# Mutating a nanobody against a ChsH2 OB-fold protein

The target is a ChsH2 C-terminal OB-fold domain-containing protein from Pseudomonadota.

Target sequence: MENAKKSPLGVYNEHLQRGELAYQFSPEAGQPVFYPRVICPYTGSENLEWRISKGLGTVHATTVVHPAQGEPYNVCLVDLDEGFRLMSRVEDMDPMAVKIGQRVRFRAHHPGGDEAPIPVFTALEG

Starting nanobody, numbered sequentially along the chain: EVQLVESGGGLVQAGGSLRLSCVASGISIEHDMMAWYRQPPGNERDWVATIHGRMTIYADSVKGRFTVSRDNAKNTLYLQMNSLEPEDTATYYCWDEGYRIWGQGTLVTVSS

All structures here are computed, and every effect on binding is a prediction drawn from them, not a measurement.

## The CDR1 and CDR3 loops

Does H31Y+G98T leave the nanobody binding better or worse than the starting design, which is the initial reference?

Result: Better, by prediction. In CDR3, G98 only grazes the target, whereas threonine has a side chain to rest against target P41. In CDR1, Y31 gives up the histidine's contact with target Y35. Elsewhere, binder Y37 gains a hydrogen bond to target H60, while the losses include binder D32's salt bridge to target R37. Neither mutation can be credited alone, and both carry forward into the new reference.

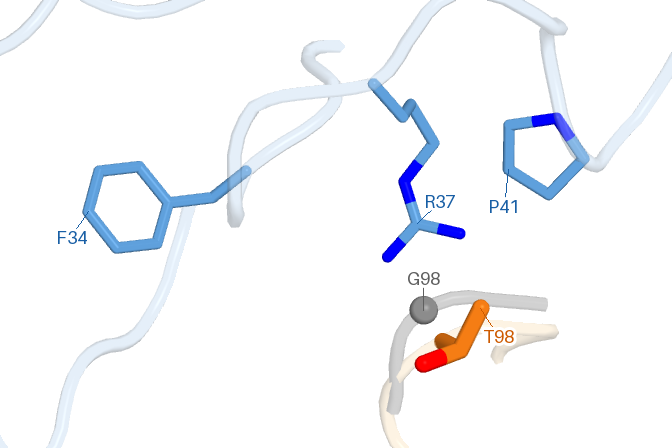
G98T near target F34, R37 and P41, with the old side chain gray, the new one orange and target residues blue. These views use one predicted model apiece and draw its polar contacts as dashes; some don't hold up in repeat predictions, and the text doesn't count them.

What's the likely effect of Y99I?

Result: Likely a large loss in binding. In the reference, this CDR3 tyrosine lies against target P41; with isoleucine, the nanobody cannot be placed reliably on the target. Aromatic rings often stack well on proline, and a shorter, branched side chain may be a poor substitute.

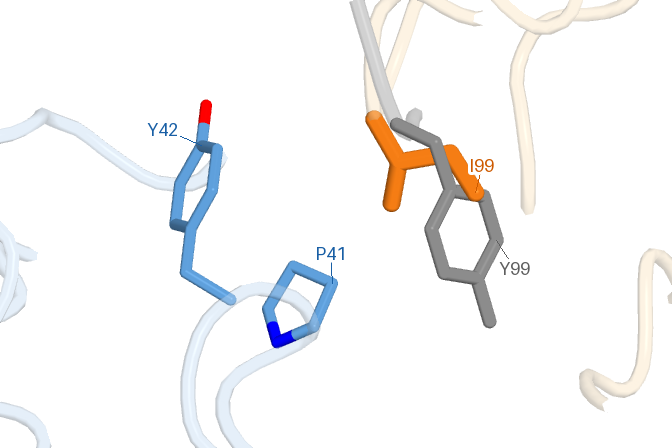
Y99I beside target P41 and Y42.

## CDR2 and the target's strands

How does the I57M mutant compare with the reference in affinity?

Result: It is predicted to outperform the reference. In CDR2, I57 sits on a largely nonpolar patch formed by target T63, V75, L77 and M87. Methionine keeps these contacts and adds target C76, perhaps because its longer, flexible chain follows the surface more closely. Among other shifts, binder T98 gains a backbone hydrogen bond to target Y42, while binder R100 loses its bond to that residue. I57M joins the reference.

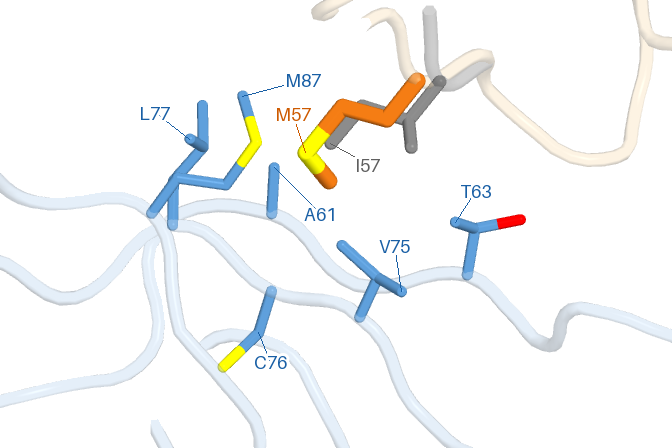
I57M with target A61, T63, V75, C76, L77 and M87.

Is binding diminished in the Y58F+E97F mutant?

Result: Yes, predicted binding is greatly diminished, and no dependable bound arrangement emerges. In the reference, CDR2's Y58 makes a backbone hydrogen bond to target T63, which phenylalanine could in principle keep. CDR3's E97 forms a salt bridge with target R85, which phenylalanine cannot. The missing charge is a plausible cause, though the pair does not isolate it.

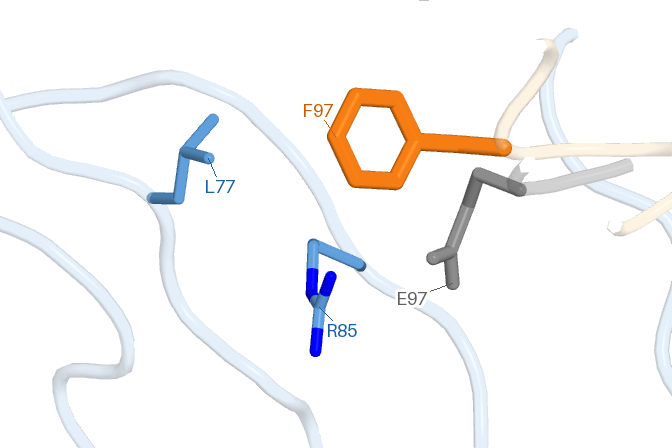
E97F near target L77 and R85.

Does T50L+Y58E strengthen the nanobody's hold on the target?

Result: No, modelled binding gets much weaker, with no credible complex to inspect. T50 in CDR2 normally fits against target L77 and M87, where leucine may be too bulky. Y58E puts a negative charge on the residue whose backbone bonds to target T63. Either mutation, or both, could be responsible.

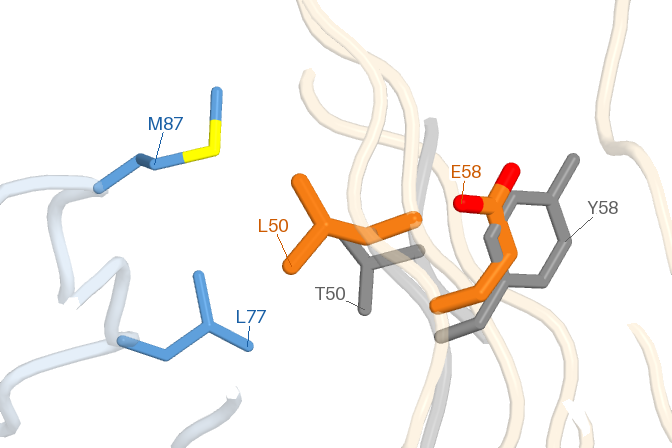
T50L+Y58E, with target L77 and M87 drawn.

Does T50I+E97Q weaken or strengthen binding?

Result: It sharply weakens predicted binding. I50 still touches target L77 and M87, but neutral Q97 offers target R85 a hydrogen bond in place of a salt bridge. In the binder's framework, Y37 loses its hydrogen bonds to target H60 and R85, and W47 leaves target A61. Lost charge pairing and crowding at position 50 are both possible explanations.

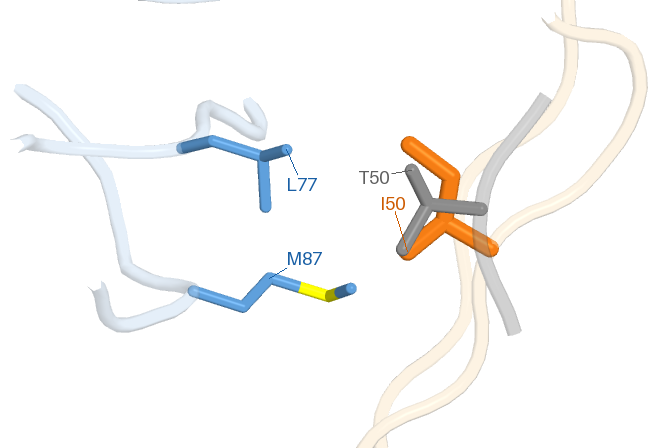
T50I next to target L77 and M87.

## CDR1, CDR3 and the target's loops

With M57 now in the reference, does Y99I leave binding better or worse?

Result: Far worse again, by prediction. I99 keeps the tyrosine's contact with target P41 and also reaches target Y42. However, binder T98 comes off target P41, and binder Y58 and R100 lose their hydrogen bonds to target T63 and G83, respectively. New contacts from binder Y31 and M57 apparently do not compensate.

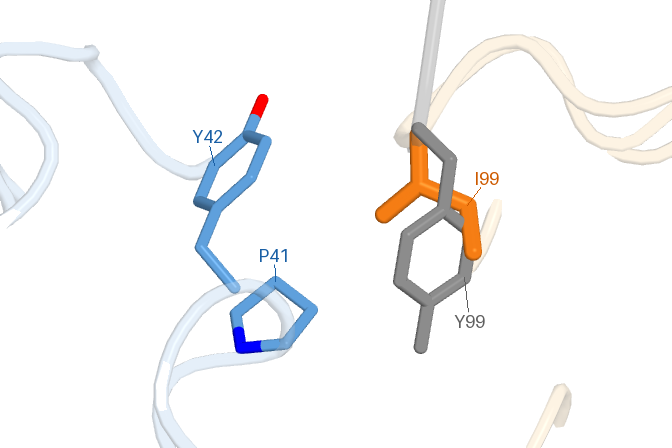
Y99I alongside target P41 and Y42.

What's the likely effect of Y31W?

Result: Likely no real change in binding. Neither tyrosine nor tryptophan at this CDR1 position makes a lasting contact with the target, so the larger ring probably has little to gain or disturb. The reference keeps Y31.

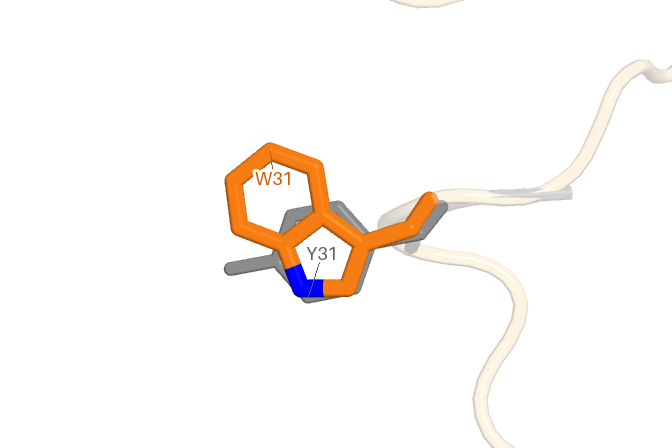
Y31W, with no target residue near enough to draw.

How does D32S+R100P compare with the reference in affinity?

Result: It is expected to fall far short, and its position on the target is uncertain. In the reference, D32 only brushes target R37, while R100 hydrogen-bonds to the backbone of target G83. Serine removes a negative charge near an arginine; proline cannot donate a hydrogen bond and may reshape CDR3. Their separate effects are unknown.

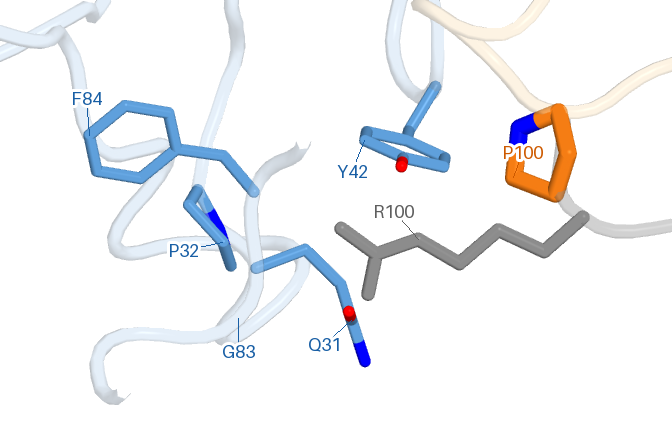
R100P among target Q31, P32, Y42, G83 and F84.

Is binding diminished in the Y99F mutant?

Result: Yes, computed binding is greatly diminished. F99 rests on target P41 just as Y99 does, so the contacts do not explain the loss. Since only the hydroxyl is removed, the outcome suggests that an aromatic ring alone is not enough here.

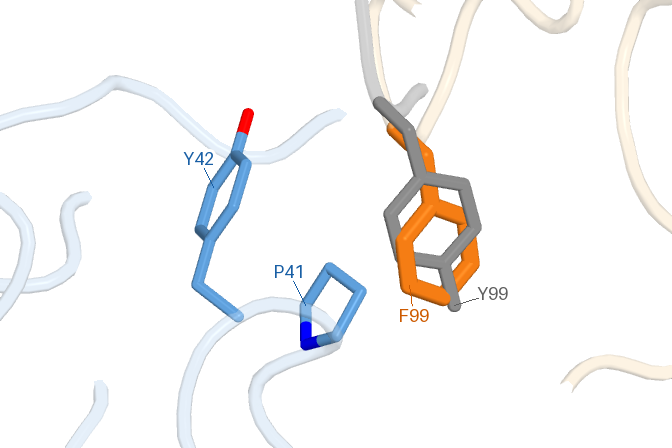
Y99F beside target P41 and Y42.

## Around target L77, R85 and M87

Does T50D strengthen the nanobody's grip?

Result: No, predicted binding gets far weaker, and the mutant finds no convincing fit. Threonine has a methyl group to offer target L77 and M87. Aspartate would bring a charge against these nonpolar side chains, probably shedding water without gaining a partner in return.

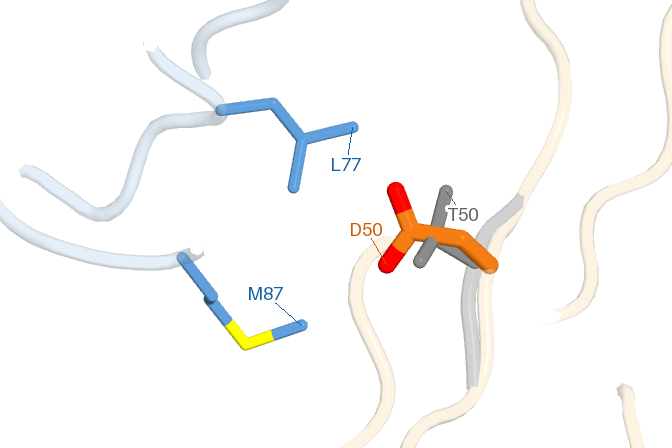
T50D laid onto the earlier design's pose, with target L77 and M87.

Does T50H weaken or strengthen binding?

Result: It weakens modelled binding severely. Histidine keeps threonine's contact with target M87 but loses target L77. Binder Y31, H52 and M55 gain contacts, yet binder Y37 loses its hydrogen bonds to target H60 and R85, and binder W47 parts from target A61. The ring may be too large to let the framework sit close.

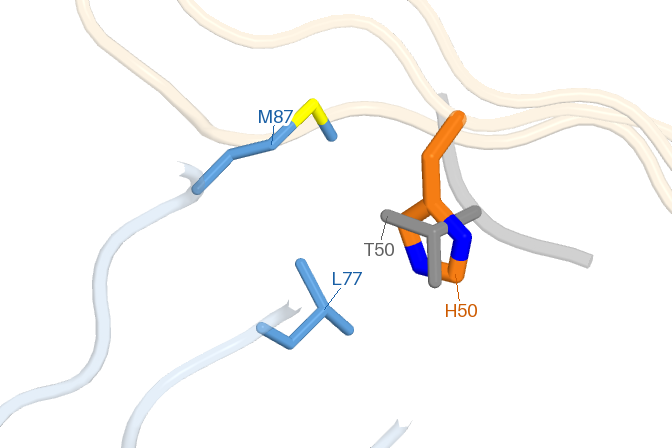
T50H near target L77 and M87.

Does M57R leave binding better or worse than in the reference?

Result: Much worse, the prediction says, with no trustworthy placement of the nanobody. M57 spreads across target T63, V75, C76, L77 and M87. Arginine is also long and flexible, but its charged tip probably suits this mostly hydrophobic patch poorly.

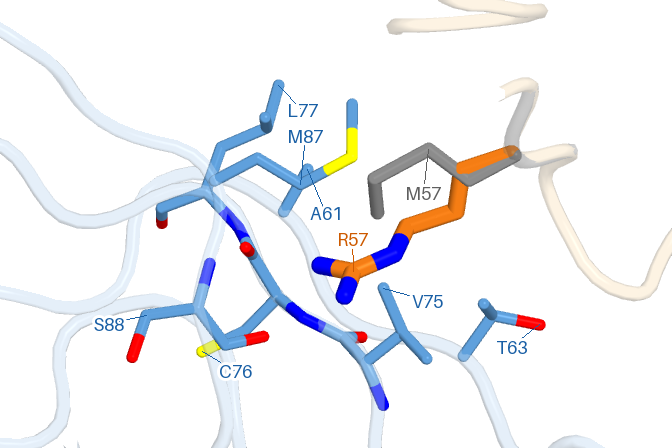
M57R laid onto the earlier design's pose, with target A61, T63, V75, C76, L77, M87 and S88.

What's the likely effect of W95F?

Result: Likely a large loss in binding, and the mutant has no well-defined binding mode. W95, at the base of CDR3, makes only glancing contact with target R85, too little to explain the result. Its large ring may instead support the loop or neighbouring binder side chains.

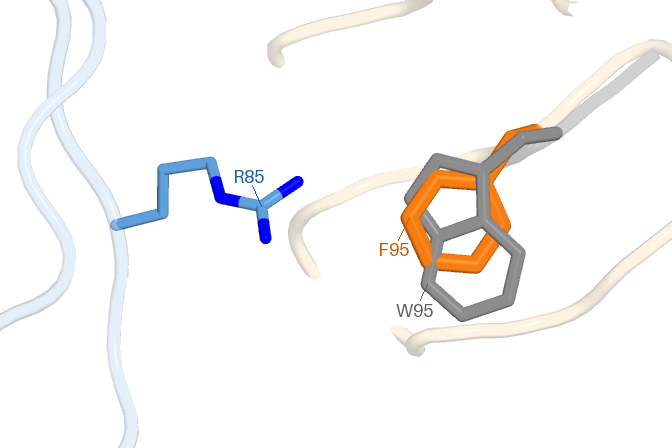
W95F with target R85.

## The CDR3 and CDR2 contact patches

How does T98V+Y99N compare with the reference in affinity?

Result: It is predicted to fall far short, and yields no reliable complex. Both original residues lean on target P41, and T98 makes a backbone hydrogen bond to target Y42. Valine keeps threonine's shape without its hydroxyl, while asparagine removes the ring at 99. The loss agrees with the other Y99 mutants, but T98V may contribute too.

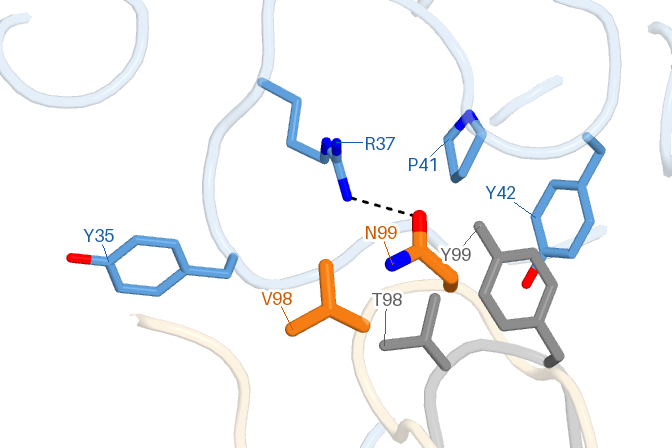
T98V+Y99N with target Y35, R37, P41 and Y42.

Is binding diminished in the M57L mutant?

Result: Yes, expected binding drops steeply. Leucine retains target T63, V75, C76 and L77 but no longer reaches target M87, which both isoleucine and methionine touch. Shape therefore seems to matter here as well as hydrophobicity.

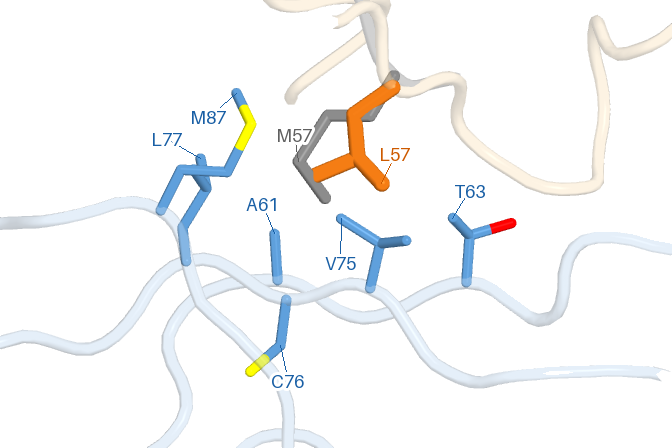
M57L with target A61, T63, V75, C76, L77 and M87.

Does T50V strengthen the nanobody's hold on the target?

Result: Yes, it strengthens predicted binding. Valine touches target L77 and M87 as threonine does, but swaps a hydroxyl for a methyl at nearly the same size. That probably matches these nonpolar neighbours without crowding them. Binder W47 also gains contact with target T62 and T63, and binder M57 with target A61. T50V joins the reference.

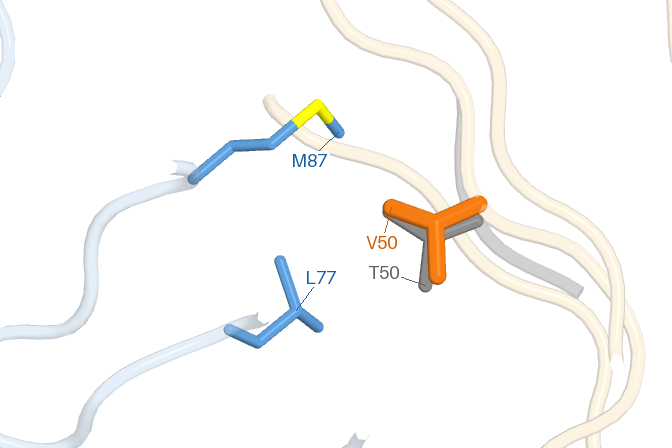
T50V beside target L77 and M87.

Does Y58I weaken or strengthen binding?

Result: Neither; predicted binding is about steady. Y58's backbone hydrogen bond to target T63 gives way to a faint contact, and binder K63 stops packing against that threonine. These particular interactions appear dispensable. The reference keeps Y58.

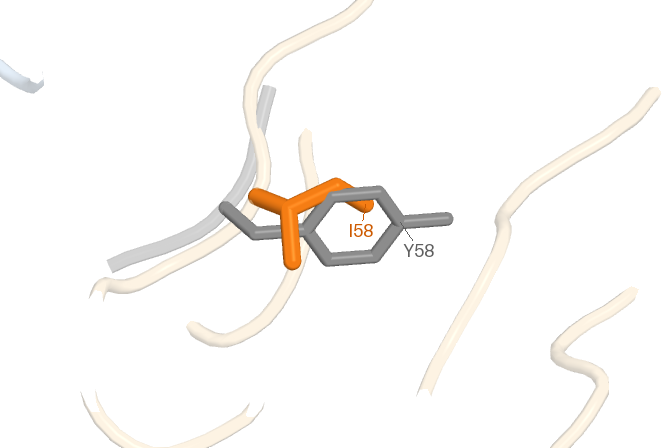
Y58I, with no target residue close enough to be shown.

Does T98F leave binding better or worse than in the reference?

Result: Worse, by prediction. Phenylalanine keeps target P41 and adds target R37, but the backbone hydrogen bond to target Y42 disappears. Binder M33 also loses target L86, and binder W47 loses target T63. The bulky ring may shift how the nanobody sits. T98 stays.

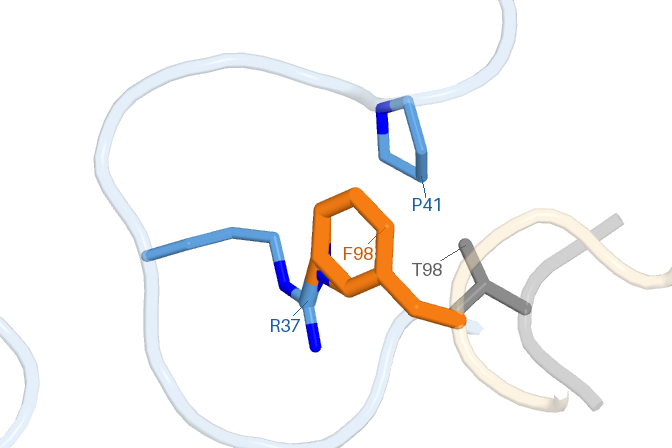
T98F near target R37 and P41.

## The whole interface

The best design carries H31Y+T50V+I57M+G98T. It is predicted to bind far better than the starting nanobody, and its interface is modelled with confidence.

Final sequence: EVQLVESGGGLVQAGGSLRLSCVASGISIEYDMMAWYRQPPGNERDWVAVIHGRMTMYADSVKGRFTVSRDNAKNTLYLQMNSLEPEDTATYYCWDETYRIWGQGTLVTVSS

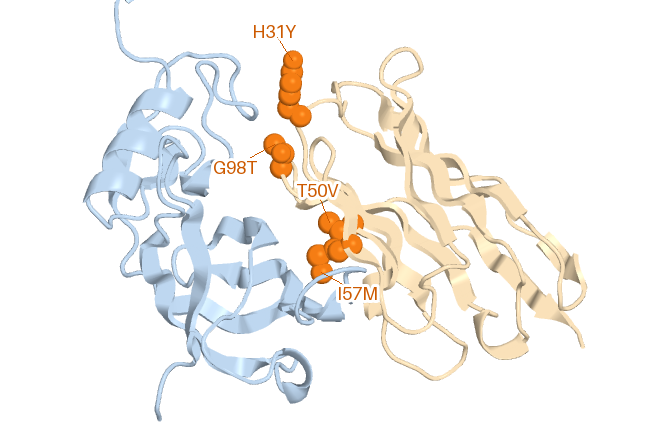
The final complex, with the target pale blue, the binder pale orange and side chains that differ from the start as orange spheres.

What does this target want from a binder?

The predictions favor closely fitted nonpolar side chains over target L77 and M87. At binder position 50, small valine does best. Aspartate and histidine fare badly, as do leucine and isoleucine, though those two appear only alongside other mutations. At position 57, flexible methionine beats isoleucine, while leucine and arginine are strongly disfavored.

Around that patch, the favored design pairs binder E97 with target R85, bonds binder Y37 to target H60 and R85, and lays binder W47 across target A61, T62 and T63. Keeping the negative charge at 97 looks prudent, although no mutant tests it alone.

At the target's P41 and Y42 loop, the predictions favor compact threonine over phenylalanine at binder position 98, and tyrosine at 99. In the final model, Y99 touches both residues and hydrogen-bonds to the backbone of P41, a possible reason why even phenylalanine cannot replace it. They also favor retaining binder W95 and, less certainly, D32 and R100. Binder positions 31 and 58 tolerate tryptophan and isoleucine, respectively, without benefit. Overall, the predictions argue against putting charge or extra bulk on the nonpolar patch and against trimming the aromatic side chains of CDR3.